# Designing a minibinder against a Rhodospirillales toxin

The target is a toxin from Rhodospirillales: MKYRTTRQADQDIIDIYVQGAAAFGIDQAERYHERLVKAFELLAENPLLARERKEFDPPVRLHPCQAHMIAYITRPEGILIVRVLHGRQACERHLT

Starting binder: NLKDYTPEQLRTIGEMLGNAYDLVQKEGEIHGLSPKQKERIFLRAAELRFAAAKRRVPDSEYQ

Structure prediction before any mutation:
């Protein structure tokens, strides 16, 4: 099972890296990024790990990772990462 | 490495990374980063964008 990303998810991932590296240094940003990738890989191997959240339109599955929330959907070949949003933003702005 | 890409690929990648470049400049001013620190961050962001291209779905495949 593999993971793929939307254009918006890729932008989220890059923004997180740049902001983290600028604020806290490259080493910390790399560790944060590595944990994100490992979470993507875990979800790709376990697509149903998070329950589907139908209160969002379109429905997505939400999995926490560090200070962010990974929003994904299942696909026949694995998962699609839709967004990676800061925890409060995921609940309040982009998925309702 | 940049040597693995054609000049046209590099131009296209540069255009796609315009927002990343702007963000590095903005964050660098906010956090007082040196030109060398900004360059290192930008080059890594570029690598992430190249890696993402292999796994990204076209916008038309996601609604």
């Amino acid at each position: 099972m593999k993971y793929r990303t939307t254009r918006q998810a890729d932008q989220d991932i890059i923004d997180i890296y740049v902001q983290g590296a600028a604020a806290f240094g490259i080493d910390q940003a790399e560790r944060y990024h590595e944990r994100l990738v490992k979470a993507f890989e875990l979800l790709a191997e376990n697509p149903l790990l998070a329950r589907e959240r139908k209160e969002f339109d379109p429905p997505v599955r939400l999995h926490p990772c560090q200070a962010h929330m990974i929003a994904y959907i299942t696909r026949p070949e694995g998962i699609l990462i839709v967004r990676v949003l800061h925890g409060r933003q995921a609940c309040e702005r982009h998925l309702t | 490495n940049l040597k693995d890409y054609t000049p046209e690929q590099l131009r296209t990648i540069g255009e796609m990374l315009g927002n990343a470049y702007d963000l590095v400049q903005k964050e660098g001013e906010i956090h007082g980063l040196s030109p060398k620190q900004k360059e290192r961050i930008f080059l890594r962001a570029a690598e992430l964008r190249f890696a993402a291209a292999k796994r990204r779905v076209p916008d038309s495949e996601y609604q």

All structures and binding effects here are computed rather than measured, and may be mistaken.

## Helix 2 and the tail loop

Q: What does Arg40→Val do in the binder's helix 2?

A: Predicted binding is about the same. Either side chain rests against target Ile26, so this contact appears not to need a charge. The starting design remains the running best.

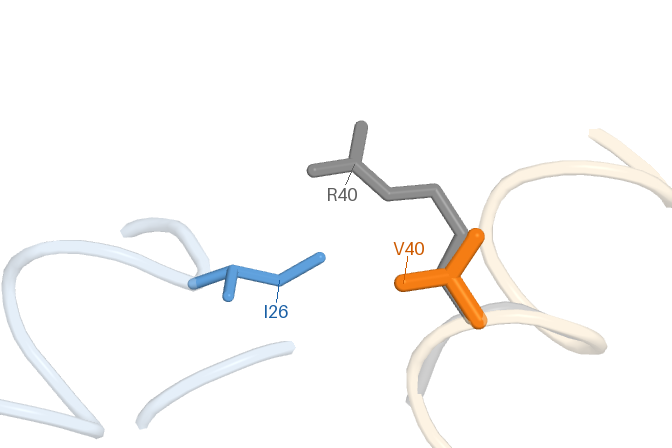
Arg40→Val beside target Ile26, with the old side chain gray, the new one orange and target residues blue. Throughout, dashed lines are the polar contacts of just the one model drawn; some don't hold up in repeat predictions, and the text doesn't count them.

Q: How does Ile41→Trp fare, one position along?

A: The mutant is expected to be a far weaker binder. Isoleucine fits among target Val18, Ala21 and Ile26. Tryptophan is probably too bulky for that space, though the mutant cannot be placed reliably enough to tell.

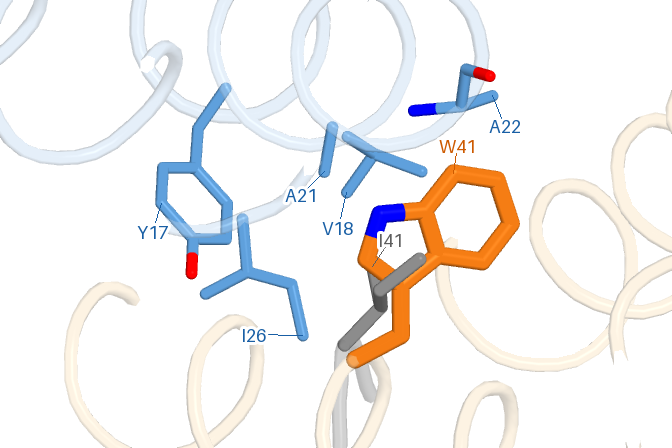
Ile41→Trp among target Val18, Ala21 and Ile26.

Q: What follows from Tyr62→Ile in the binder's tail loop?

A: Little change in binding is expected. Tyrosine covers target Thr6, Ile73, Leu80 and Val82, while isoleucine keeps only Thr6. New contacts elsewhere, including a salt bridge from binder Arg49 to target Asp10, may compensate.

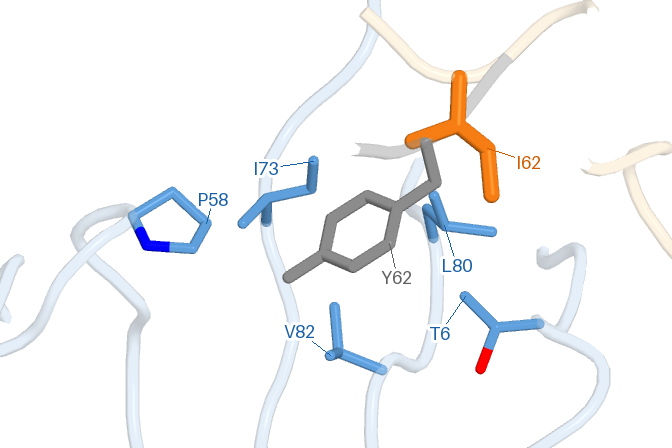
Tyr62→Ile with target Thr6, Ile73, Leu80 and Val82.

## Helix 1 around target Val18

Q: What happens with Val24→Tyr in helix 1?

A: A much weaker binder is expected. Tyrosine keeps valine's contact with target Val18 and adds a hydrogen bond to target Asp15. However, binder Leu23 loses target Asp15 and Val18, and binder Glu27 loses target Gln19, suggesting that the ring pries the helices apart.

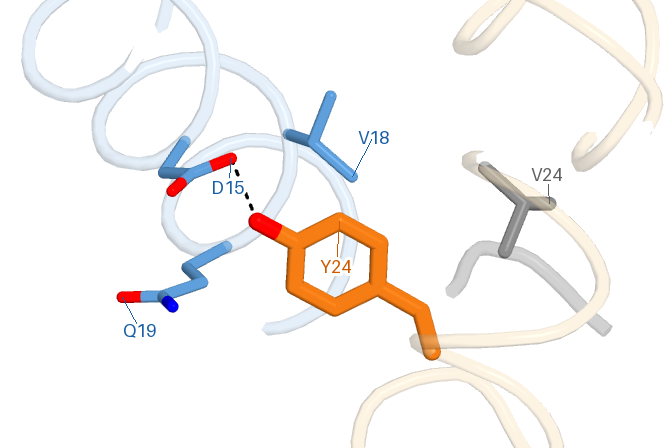
Val24→Tyr near target Asp15, Val18 and Gln19, with the old binder overlaid on the new pose.

Q: What about the charge reversal Glu27→Arg?

A: It should bind about as well, by prediction. Glutamate lies against target Gln19 and Ala22; arginine lies against Val18 and Gln19 and forms a salt bridge with target Asp15. Either long side chain seems able to span this surface.

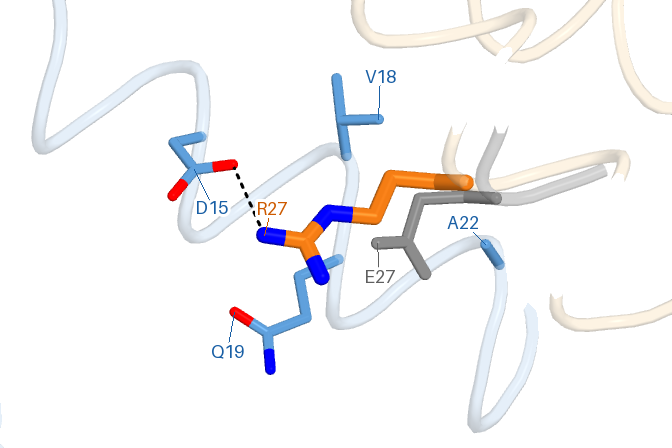
Glu27→Arg with target Asp15, Val18, Gln19 and Ala22.

## The tail loop

Q: How does Val57→Leu affect the binder?

A: Expected binding holds steady. Both residues touch target Arg4 and Leu80 and share a backbone hydrogen bond with target Thr5. The longer leucine also reaches target Arg75, to no evident benefit.

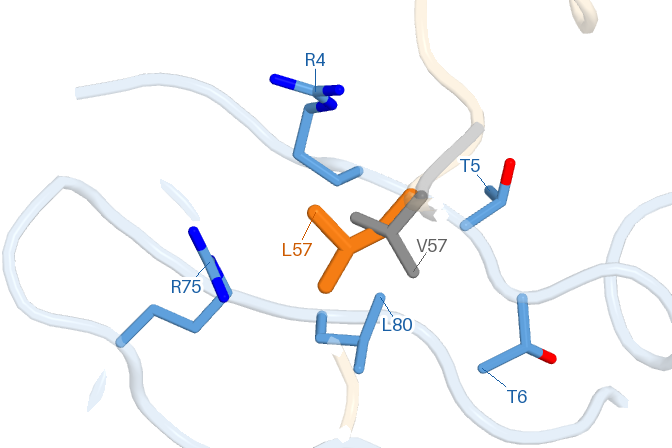
Val57→Leu with target Arg4, Thr5, Arg75 and Leu80.

Q: And Glu61→Gln, further along the tail?

A: This is expected to be a comparable binder. Glutamate only grazes target Arg75, and neutral glutamine finds no lasting partner, so there was probably little to lose.

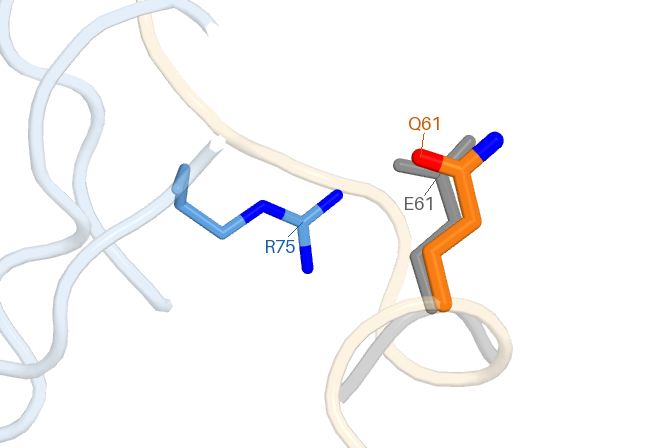
Glu61→Gln near target Arg75.

## Along helix 2

Q: What does Arg55→Gly do at the end of helix 2?

A: Predicted binding hardly moves. Arginine touches target Tyr3 and Thr5, with backbone hydrogen bonds to Arg4 and Thr5; glycine merely brushes the latter two. Binder Met16 and Arg49 gain contacts with target Asp10, perhaps offsetting the loss.

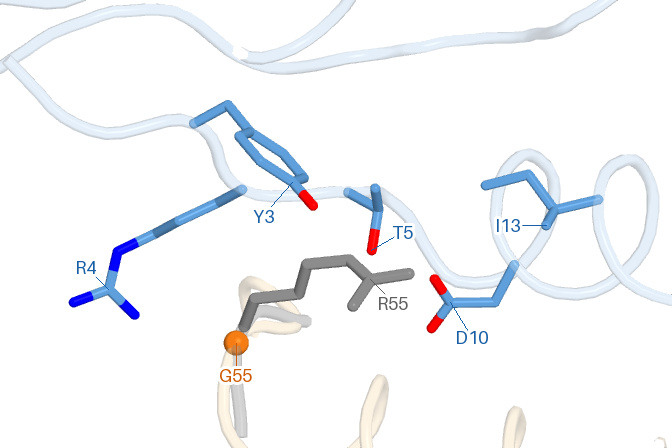
Arg55→Gly beside target Tyr3, Arg4 and Thr5.

Q: What comes of Arg44→Val in the middle of the helix?

A: A similar binder is expected. Valine keeps arginine's contact with target Tyr17 but gives up the salt bridge to target Glu30, while binder Met16 picks up target Asp10 and Gln11. The bridge looks dispensable in this setting. No mutation has yet been carried forward.

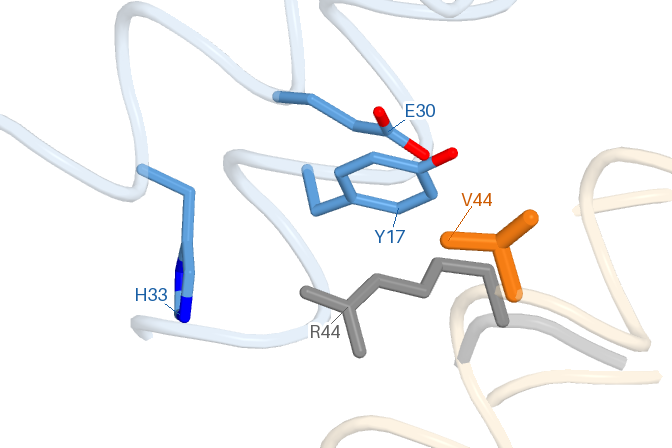
Arg44→Val with target Tyr17, Glu30 and His33.

Q: How does Leu48→Tyr fare, one turn on?

A: It is expected to be a stronger binder and becomes the running best. Like leucine, tyrosine sits against target Tyr17 and His33, and its ring may suit these aromatic neighbors better. Salt bridges also appear from binder Arg49 and Asp59 to target Asp10 and Arg7, respectively, though each has appeared before without a gain.

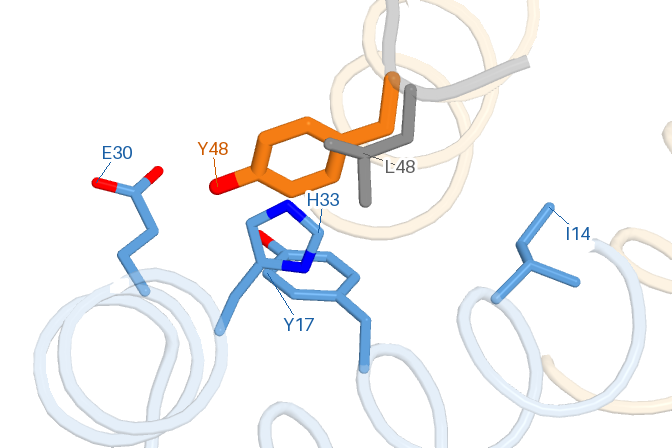
Leu48→Tyr with target Ile14, Tyr17, Glu30 and His33.

Q: With binder Tyr48 in place, what does Arg44→His do?

A: The expectation is a weaker binder. Histidine still touches target Tyr17, but the salt bridge to target Glu30 becomes a hydrogen bond. Binder Tyr48 also leaves target Tyr17, and binder Arg49 loses its bridge. Since valine was tolerated at position 44 earlier, these side effects may matter more than the lost charge.

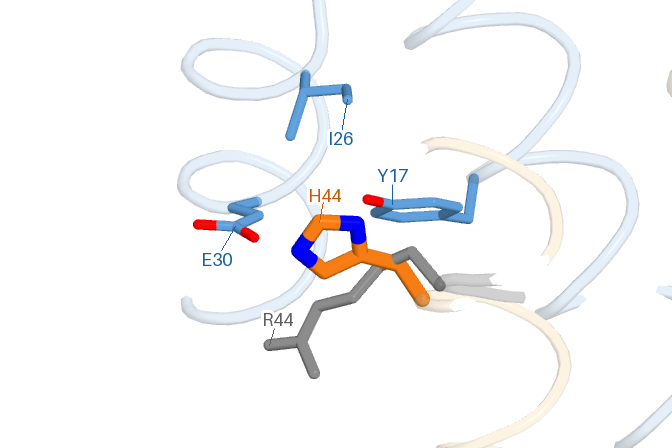
Arg44→His with target Tyr17, Ile26 and Glu30.

## Helix 1 near target Arg7

Q: What is the effect of Met16→Gln in helix 1?

A: Binding is predicted to stay roughly level. Methionine leans on target Arg7 and Asp10, whereas glutamine hydrogen-bonds to the Arg7 backbone and touches target Gln11. The trade looks even, and methionine stays.

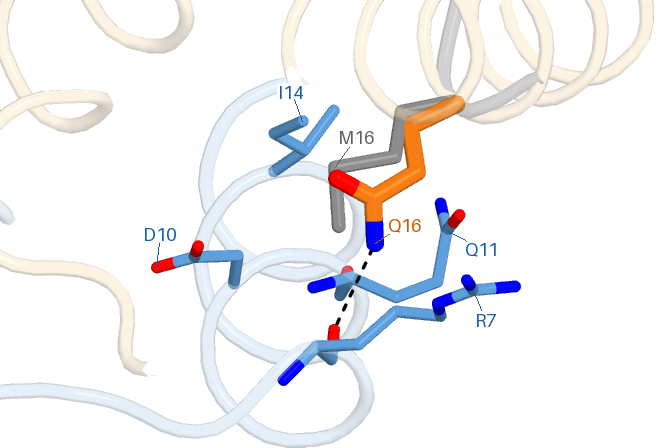
Met16→Gln with target Arg7, Asp10 and Gln11.

Q: What about its neighbor, with Glu15→Gln?

A: This mutant is expected to be a weaker binder. Glutamate only skims target Arg7, and glutamine makes no persistent contact. The contacts explain little, but longer-range attraction between opposite charges could be lost.

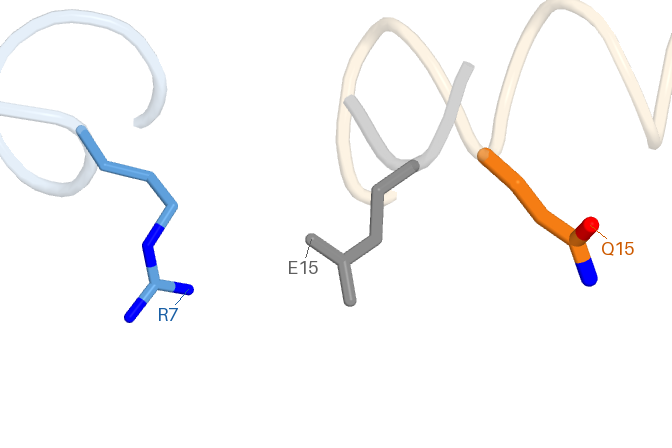
Glu15→Gln near target Arg7.

Q: How does Glu15→Ser compare with the running best?

A: Again a weaker binder is expected. Serine has no stable hold on the target, and the bridge from binder Arg49 to target Asp10 disappears. Both replacements are neutral despite differing in size, which suggests that the negative charge matters.

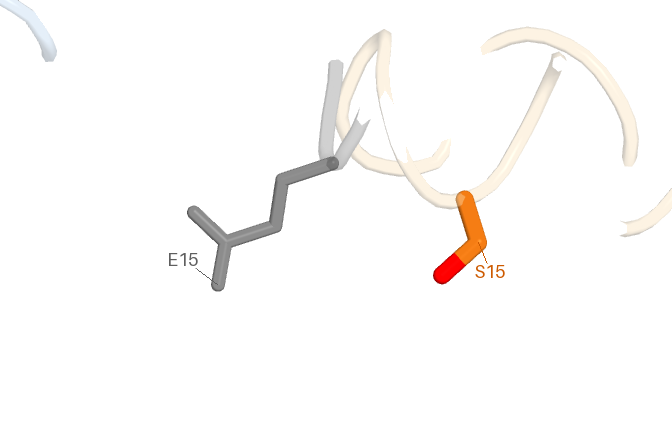
Glu15→Ser, with the old binder overlaid on the new pose.

## Across both helices

Q: What does Arg44→Tyr do in helix 2?

A: The result is expected to be a weaker binder. Tyrosine keeps target Tyr17 and hydrogen-bonds to target His33, but forfeits the bridge to target Glu30. As with histidine, binder Tyr48 shifts off target Tyr17 and binder Arg49 loses its bridge. A ring at position 44 may compete with Tyr48 for space.

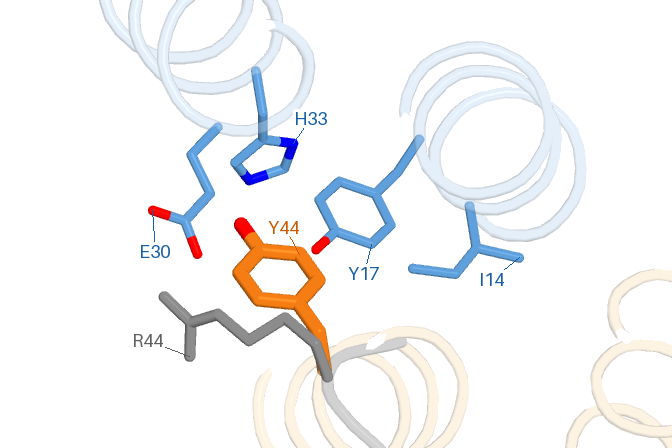
Arg44→Tyr with target Tyr17, Glu30 and His33.

Q: What does Asn19→Tyr do in helix 1?

A: This step is expected to give a stronger binder, and Tyr19 joins Tyr48 in the running best. Asparagine touches and hydrogen-bonds to target Gln11 alone. Tyrosine stretches across target Gln11, Ile14 and Asp15, hydrogen-bonding to Asp15. Binder Met16 and Leu23 also reach Ile14, so better burial of that hydrophobic residue probably contributes.

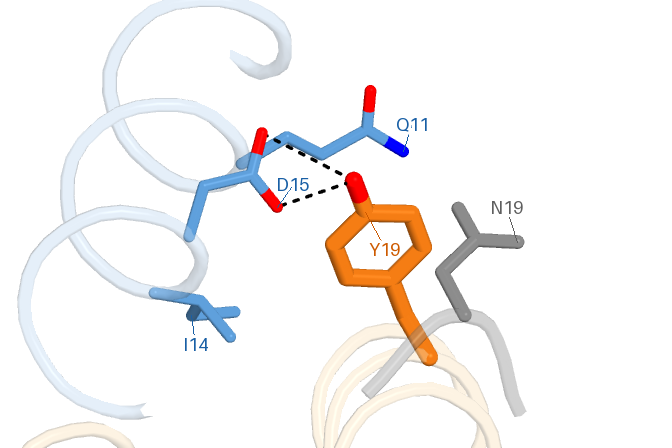
Asn19→Tyr with target Gln11, Ile14 and Asp15.

Q: How does Arg55→His fare at the end of helix 2?

A: Expected binding is essentially unchanged, so arginine stays. Histidine retains the contact with target Tyr3 and the backbone bonds to target Arg4 and Thr5, adding a hydrogen bond to the Tyr3 backbone. Together with the glycine step, this suggests that the side chain matters little here.

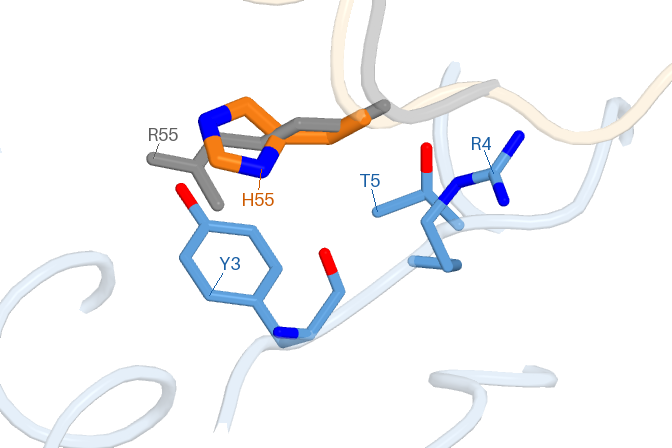
Arg55→His beside target Tyr3, Arg4 and Thr5.

Q: What follows from Glu27→Asp in helix 1?

A: A far weaker binder is expected. Glutamate now spans target Val18, Gln19 and Ala22, while aspartate, one carbon shorter, holds none of them. Binder Met16 also loses target Gln11, and binder Arg49 its bridge. Because arginine was tolerated here, reach seems more important than charge.

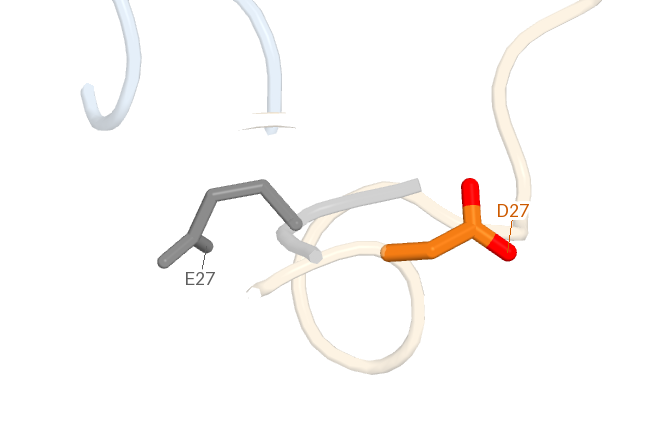
Glu27→Asp, with the old binder overlaid on the new pose.

## The whole interface

The overall best carries Asn19→Tyr/Leu48→Tyr. It is expected to be a far stronger binder than the starting design, and its interface is modelled with confidence.

Final binder: NLKDYTPEQLRTIGEMLGYAYDLVQKEGEIHGLSPKQKERIFLRAAEYRFAAAKRRVPDSEYQ

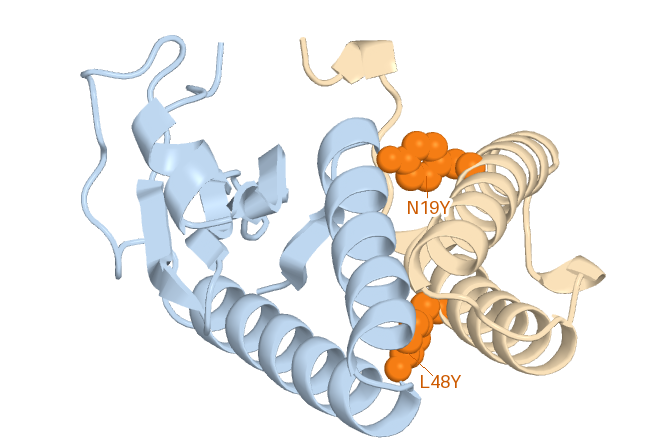
The final complex, with the target pale blue, the binder pale orange and the side chains changed by Asn19→Tyr/Leu48→Tyr as orange spheres.

The predictions favor a tyrosine on each binder helix: Tyr19 across target Gln11, Ile14 and Asp15, and Tyr48 against target Tyr17 and His33. They also favor modestly sized hydrophobic residues at binder positions 24 and 41 around target Val18, a long side chain at 27, and a negative charge at 15. Alongside Tyr48, binder Arg44 and its bridge to target Glu30 fare better than either ring tried.

Binder residues 55 to 57 hold the target strand at Arg4 and Thr5 through backbone hydrogen bonds, and the substitutions tried at binder positions 16, 40, 55, 57, 61 and 62 make little predicted difference. The predictions argue against bulky rings at 24 or 41, a ring at 44 beside Tyr48, neutralizing Glu15, and shortening Glu27.